User: The target is a bacterial 2-dehydro-3-deoxy-phosphogluconate aldolase. Its sequence is MNKPGRSMFAIAKQKLMPVVIINDVSQAEPLREALKQGGIFTAEVTLRTPNALRIIKIMSEDPDFCVGAGTVLSPGDVDKAQSAGAQFAVSPGLSIAVADECDRAAMPHFPGVATPTEIQRARDLGFNELKFFPAEALGGAQYLKAVVAPFHDMKFIPTGGINLSNVDSYLAVPQVLAVGGSWIVSEKLLAAGDFSAVTSLSREALAQMNSHSS

The starting design, a 66-residue minibinder, is MTREEKLALLERLLETIIFLAQNADEIAARLGFSPEEAQQFKINVRSLMSRLAMRFEEILRELEAE

Modelled complex:
Amino acid sequence: MNKPGRSMFAIAKQKLMPVVIINDVSQAEPLREALKQGGIFTAEVTLRTPNALRIIKIMSEDPDFCVGAGTVLSPGDVDKAQSAGAQFAVSPGLSIAVADECDRAAMPHFPGVATPTEIQRARDLGFNELKFFPAEALGGAQYLKAVVAPFHDMKFIPTGGINLSNVDSYLAVPQVLAVGGSWIVSEKLLAAGDFSAVTSLSREALAQMNSHSS
Amino acid sequence: MTREEKLALLERLLETIIFLAQNADEIAARLGFSPEEAQQFKINVRSLMSRLAMRFEEILRELEAE
């Protein structure tokens, strides 16, 4: 049985959360293995494609890989994700109904925030770790640093527009737990079936990010 | 306490808090909580679960660094 601490450990240890948009079921296992070969043992699979739940199920069959569901918008999405074997849920925004259902499912949940009011609301609702989304569109790490400064007890996973050219700026913010990104698992790479590139980009990303002291 | 002992304690606490989170509405109803008390109970359970999970991970990371 999955425990909340296991998914939190995977996210915190790795510092990079791949955000995966994938519909080809035959790619689920090769992608998981390519990520693992690159040193990545967790990923968020968005529920935006028809086969997302089947892909989550396949990825969850490996006890060494921690797969979560992204774009979780309703209690029904939480239940489907749990049934597929997802070990955490990520939402673009903050929904009490989703939060309550994640509690019932014993599923760690990372709701999305963008402003001080939303951060404070999430804090009041008992959240300690939040997705910060869409990070680059909001003003990047400079904006993130400013808006999170009063919230010393909160941790953030900035997501949206992050790549190797800007990731260090996010890691410099003390409250950043991990970053979300899709560049190592881009739709172009998956369309080409280029899993060796997924592995090499993962290694490159981790080498750069691990040189950053936490 | 050793780090291993702290992890074992945190694991037991997490099992308990997960039970509370999964059954929070029923527990609040059976204990006769007011709507405000029930809401605060659920908030406290969520926050504690997250904090214990994070503390568990911190200690686990420290142990792996040895």
């Amino acid at each position: 049985m999955n425990k909340p601490g296991r998914s939190m450990f995977a996210i915190a240890k790795q510092k990079l959360m791949p955000v995966v948009i994938i519909n080809d079921v035959s790619q689920a296992e090769p992608l998981r293995e390519a990520l693992k070969q690159g040193g990545i043992f967790t990923a968020e699979v968005t529920l935006r494609t028809p086969n997302a739940l089947r892909i989550i199920k396949i990825m969850s069959e490996d006890p060494d890989f921690c797969v979560g569901a992204g774009t979780v918008l309703s209690p029904g999405d939480v239940d489907k994700a749990q049934s597929a074997g997802a070990q955490f849920a990520v939402s673009p925004g903050l929904s009490i109904a989703v939060a309550d259902e994640c509690d019932r499912a014993a599923m760690p949940h990372f709701p999305g925030v963008a402003t001080p009011t939303e951060i404070q609301r999430a804090r009041d609702l008992g959240f300690n770790e939040l997705k910060f989304f869409p990070a680059e569109a909001l003003g990047g790490a400079q904006y993130l640093k400013a808006v999170v400064a009063p919230f010393h007890d909160m941790k953030f996973i900035p997501t949206g527009g992050i790549n190797l050219s800007n990731v260090d700026s996010y890691l410099a913010v003390p409250q950043v737990l991990a970053v979300g990104g899709s560049w190592i698992v881009s739709e172009k790479l998956l369309a080409a079936g280029d899993f060796s590139a997924v592995t090499s980009l993962s290694r490159e990303a981790l080498a750069q990010m691990n040189s950053h002291s936490s | 306490m050793t780090r291993e002992e702290k992890l074992a304690l945190l694991e037991r606490l997490l099992e308990t808090i997960i039970f509370l989170a999964q059954n929070a509405d029923e527990i609040a109803a059976r204990l006769g909580f007011s709507p405000e008390e029930a809401q605060q109970f659920k908030i406290n359970v969520r926050s504690l679960m997250s904090r214990l999970a994070m503390r568990f991970e911190e200690i686990l990371r420290e142990l792996e660094a040895e």

Where does it sit?

Expert: Its two helices lie against the target's N-terminal stretch from Lys3 to Lys13, a helix bearing Asp100, Asp103 and Arg104, and the segment from Leu125 to Glu129. All structures and binding outcomes here are computational estimates, not measurements.

User: Each step is compared with the incumbent, the best design so far. What do Q22V and E57F do together?

Expert: In binder helix 1, Gln22 hydrogen-bonds to the target's Arg104 backbone and touches Ala106. In helix 2, Glu57 rests against target Met8 and Phe9. The pair brings a large predicted loss, with no reliable pose. Valine cannot make that hydrogen bond, but either mutation could be responsible.

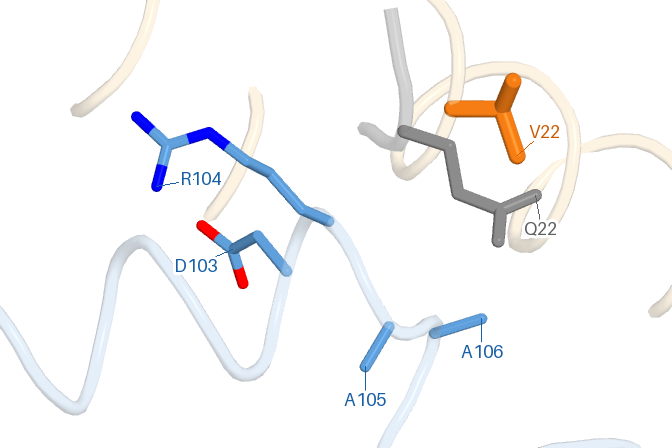
Q22V near target Arg104 and Ala106, with the old side chain gray, the new one orange and target residues blue. These views use one predicted model apiece and draw its polar contacts as dashes; the text counts only contacts that most of the models share.

User: What about F56Y?

Expert: Binder Phe56, in helix 2, has no steady target contact. Predicted affinity decreases sharply, and the binder's placement becomes uncertain. The contacts do not explain why.

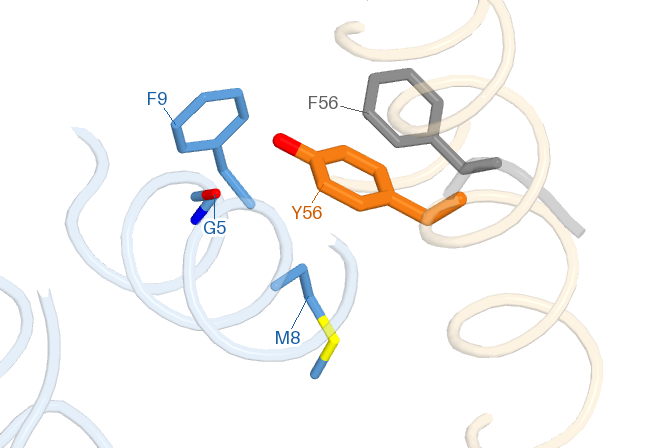
F56Y beside target Gly5, Met8 and Phe9.

User: And R61F?

Expert: Binder Arg61, late in helix 2, only grazes target Phe9 and Ala12. The variant is predicted to bind worse. It has no dependable pose to suggest a cause.

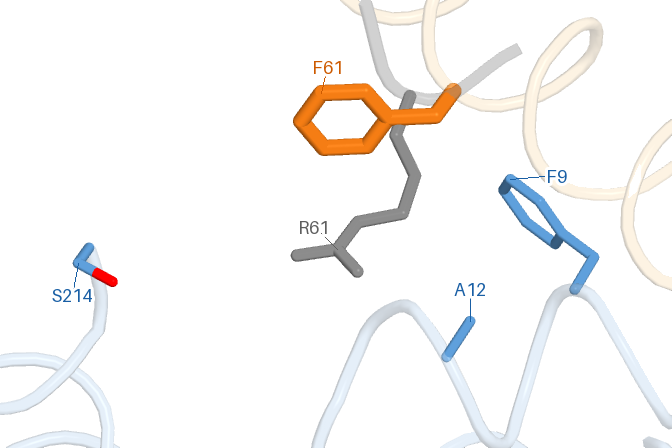
R61F with target Phe9 and Ala12.

User: How does K42N with R61I fare?

Expert: Lys42, in binder helix 2, forms a salt bridge with target Asp100, while binder Arg61 is peripheral. The predicted effect is strongly negative, and no clear pose emerges. Losing the charge pair may matter, though this step does not separate the mutations.

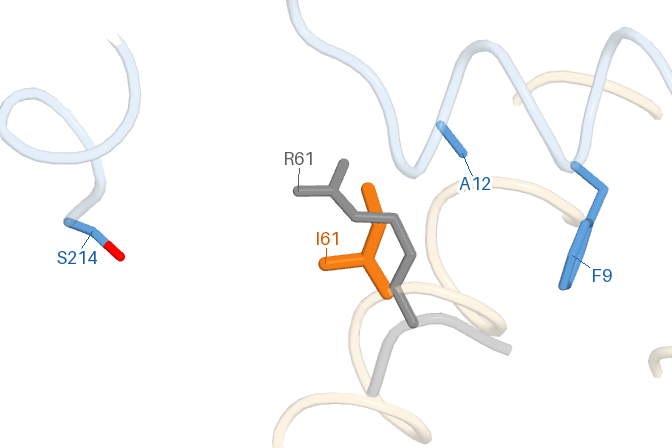
R61I near target Phe9 and Ala12.

User: What happens with R46W?

Expert: Arg46, in binder helix 2, makes salt bridges with target Asp100 and Asp103, hydrogen-bonds to the Leu125 backbone and lies against Gly126 and Phe127. The predicted loss is large. The variant cannot be placed reliably, probably because a neutral ring cannot pair with the two aspartates.

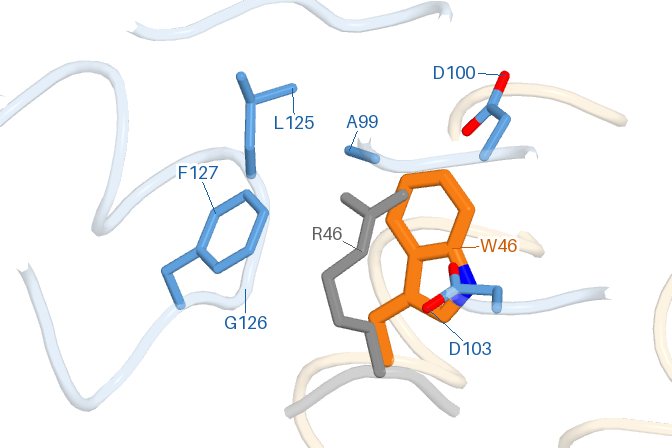
R46W amid target Asp100, Asp103, Leu125, Gly126 and Phe127.

User: And E57V alone?

Expert: Binder Glu57 leans on target Met8 and Phe9. With valine, this design is predicted to bind far worse and lacks a trustworthy pose. Those hydrophobic neighbours offer no obvious explanation.

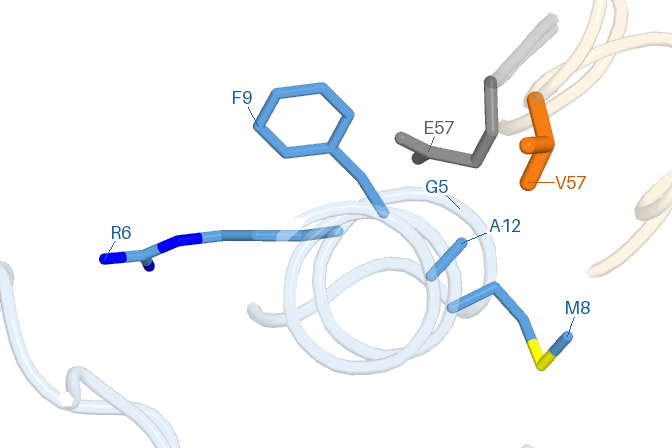
E57V beside target Met8, Phe9 and Ala12.

User: What does L14N do?

Expert: Leu14, in binder helix 1, makes no consistent target contact. Predicted affinity increases, and this variant becomes the incumbent. Asn14 touches target Lys3 and hydrogen-bonds to the Gly5 backbone, so its amide plausibly anchors the target's N-terminal stretch. Nearby contacts shift: binder Ile17 replaces Ile18 against target Pro4, and binder Gln22 lets go of target Arg104.

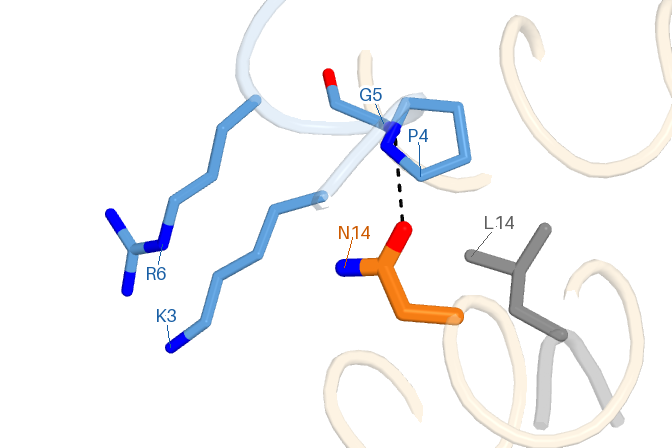
L14N with target Lys3, Pro4 and Gly5.

User: With Asn14 carried forward, what about K42I plus F56R?

Expert: Binder Lys42 pairs with target Asp100, and binder Phe56 now rests on target Gly5 and Arg6. A large predicted loss follows, with no settled pose. Removing the salt bridge could be to blame, as could putting a positive charge beside Arg6.

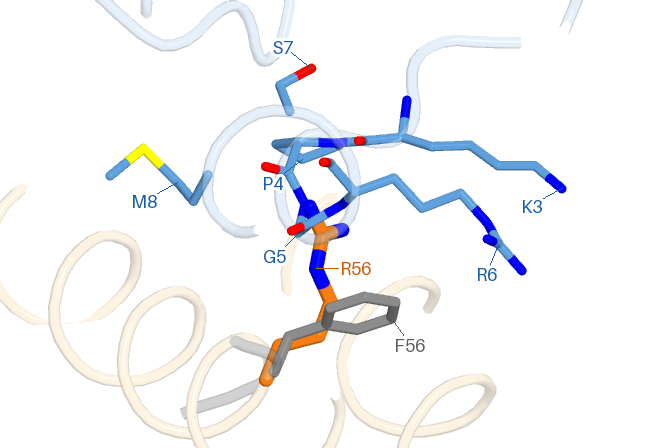
F56R near target Gly5 and Arg6.

User: And F56Y on this incumbent?

Expert: The binder's Phe56 ring lies against target Gly5 and Arg6. The predicted effect is negative. Tyrosine keeps both contacts, so the cause is unclear, but the added hydroxyl is disfavored in both backgrounds.

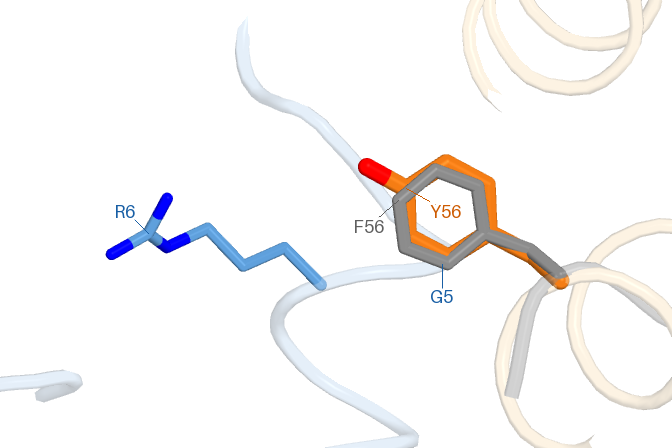
F56Y beside target Gly5 and Arg6.

User: How about R46Q?

Expert: Binder Arg46 still links target Asp100 and Asp103 with the Leu125 backbone. Predicted affinity decreases steeply, leaving the pose uncertain. Glutamine can donate hydrogen bonds but is shorter and neutral, which suggests that polarity alone is not enough.

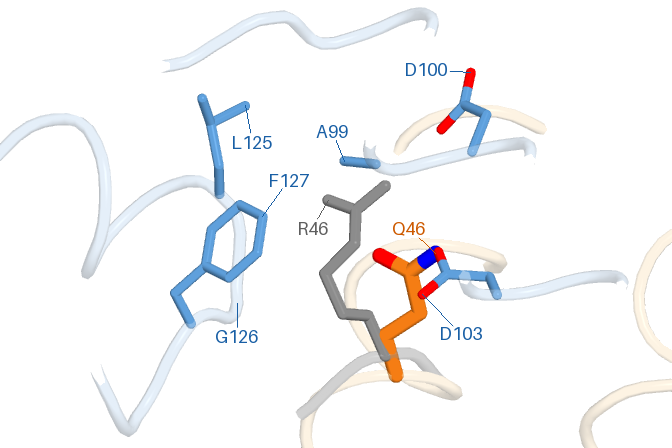
R46Q among target Asp100, Asp103 and Leu125.

User: What comes of N14F with R61M?

Expert: Binder Asn14 touches target Lys3 and bonds to the Gly5 backbone, while binder Arg61 brushes target Phe9. The pair is predicted to bind worse. Phe14 sits against target Pro4 and Gly5, and Met61 against Phe9. The new packing may not repay the lost hydrogen bond, although neither mutation is isolated.

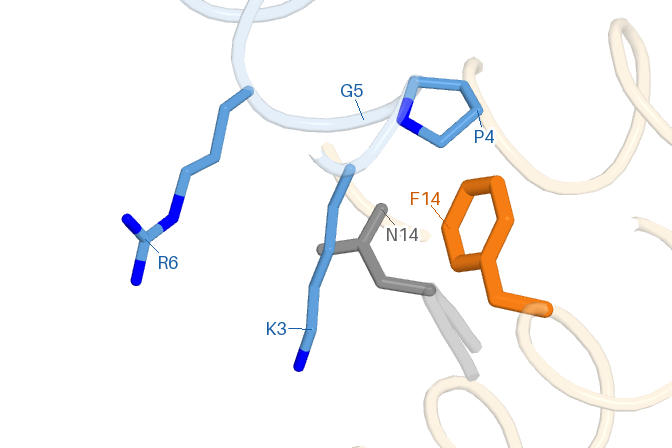
N14F with target Lys3, Pro4 and Gly5.

User: And R46V?

Expert: Binder Arg46 spans the target's two aspartates and its Leu125 to Phe127 stretch. The result is a large predicted loss without a reliable pose. Valine, tryptophan and glutamine differ widely in size, yet all lack arginine's charged tip, the likely requirement.

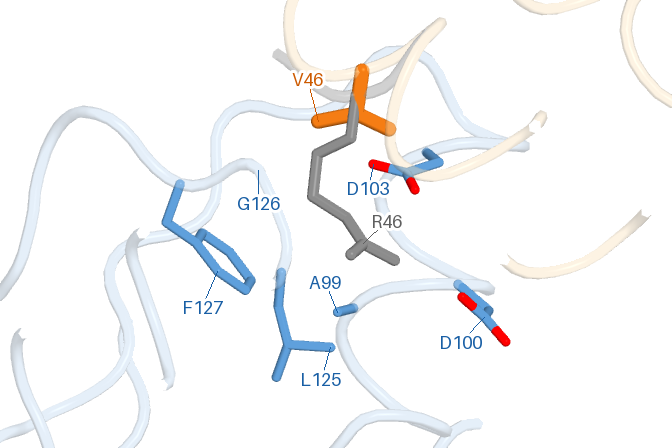
R46V near target Asp100, Asp103, Leu125 and Phe127.

User: What does R51E do?

Expert: Arg51, in binder helix 2, only skims target Asn128. The variant is predicted to bind much worse. Glu51 skims the same residue, so direct contacts do not explain it. Charge reversal in the vicinity of target Glu129 is one possibility.

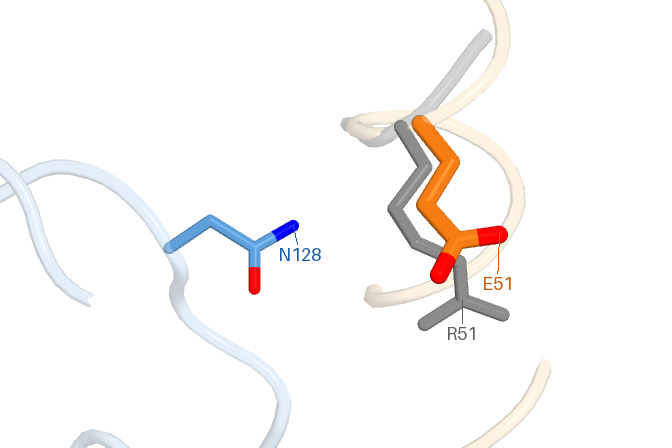
R51E beside target Asn128.

User: And next door, S50L?

Expert: Binder Ser50 hydrogen-bonds to target Asn128 and Glu129. Predicted affinity decreases greatly, and the binder has no clear placement. Leucine lacks the hydroxyl and is probably too bulky for this polar spot.

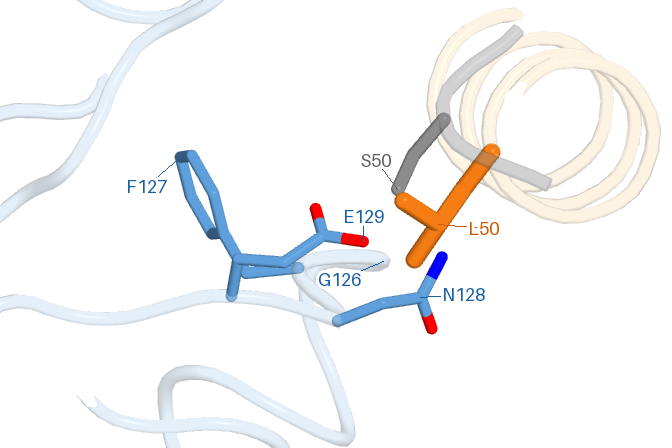
S50L with target Asn128 and Glu129.

User: What about S47T?

Expert: Ser47, in binder helix 2, nestles against target Gly126, and its backbone hydrogen-bonds to Asn128 and the Gly126 backbone. This step gives a predicted loss. Thr47 has a hydrogen bond to the Gly126 backbone but loses the other contacts, perhaps because its extra methyl group hinders a close approach.

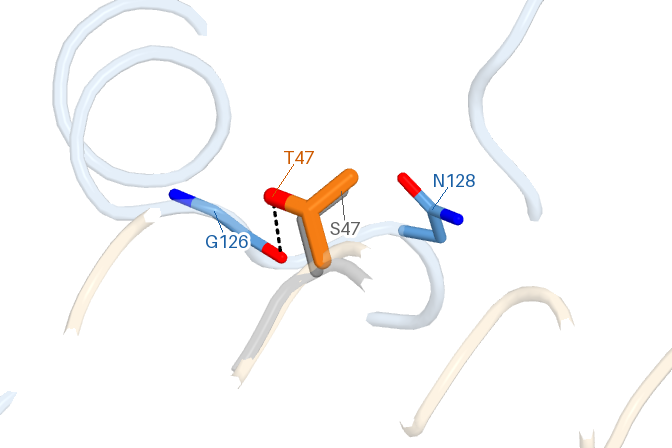
S47T near target Gly126 and Asn128.

User: How do A21G and R61F fare together?

Expert: Ala21, in binder helix 1, touches target Ala106, and binder Arg61 grazes target Phe9. The predicted effect is positive, so both mutations join the incumbent. Phe61 lies against target Phe9, Ala12 and Lys13, while Gly21 hardly reaches Asp103 and Arg104. Binder Ile18 picks up target Ala106, though binder Ser47 loses its Gly126 contacts.

Covering a largely hydrophobic patch with a ring may help. However, R61F alone is a predicted loss in the starting design, so it cannot be given the credit by itself.

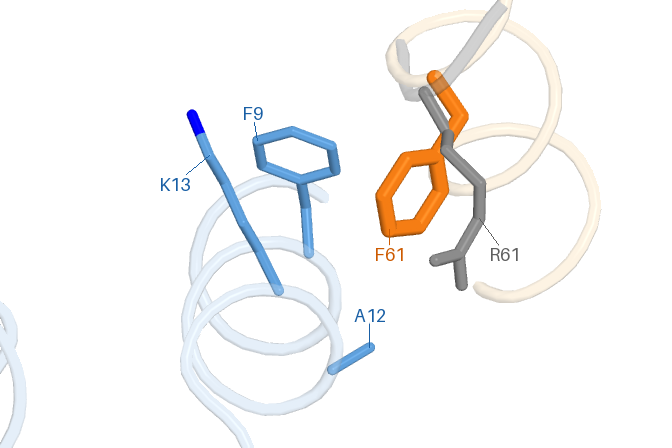
R61F beside target Phe9, Ala12 and Lys13.

User: And E57V in this background?

Expert: Binder Glu57 now touches target Phe9 and Ala12. The mutation yields a predicted gain and is kept. Val57 contacts target Met8 and Phe9, and binder Ser47 regains its hold on target Gly126 and Asn128. Since the same mutation is a large predicted loss in the starting design, valine may suit this patch only once other residues, perhaps binder Asn14 or Phe61, secure the pose.

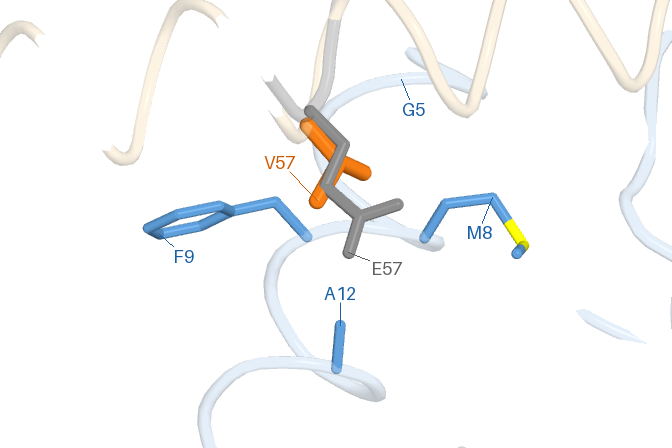
E57V with target Met8, Phe9 and Ala12.

User: Which design ranks best overall?

Expert: The one carrying L14N, A21G, E57V and R61F. It is predicted to bind far better than the start, with a confidently modelled interface. Its sequence is MTREEKLALLERLNETIIFLGQNADEIAARLGFSPEEAQQFKINVRSLMSRLAMRFVEILFELEAE

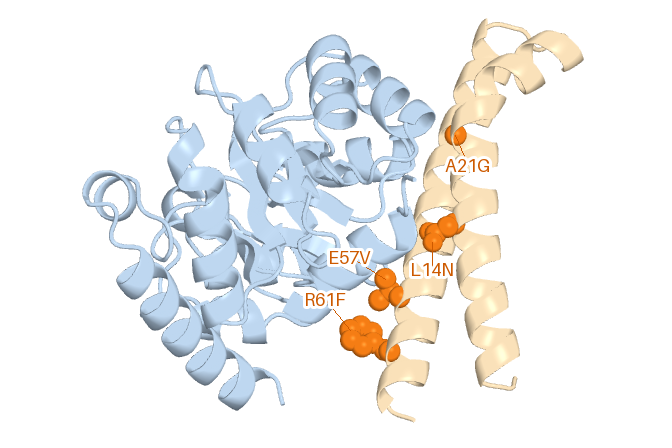
The final complex, with the target pale blue, the binder pale orange and side chains that differ from the start as orange spheres.

User: What does this target want from a binder?

Expert: The predictions favor a polar anchor on binder helix 2. Arg46 reaches target Asp100, Asp103 and the Leu125 backbone, and small serines at 47 and 50 fit against target Gly126 to Glu129. Binder Lys42 adds a salt bridge to Asp100, though its contribution is never isolated.

Along the target's N-terminal stretch, they favor an amide at binder position 14 for the Gly5 backbone and phenylalanine at 56 against Gly5 and Arg6. Hydrophobic binder residues Val57, Leu60 and Phe61 then surround target Phe9. Context matters here, since Val57 and Phe61 are each disfavored when added alone to the start, and Gly21 is seen only alongside Phe61.

The predictions argue against neutral replacements for Arg46, larger side chains at 47 or 50, glutamate at 51 and tyrosine at 56.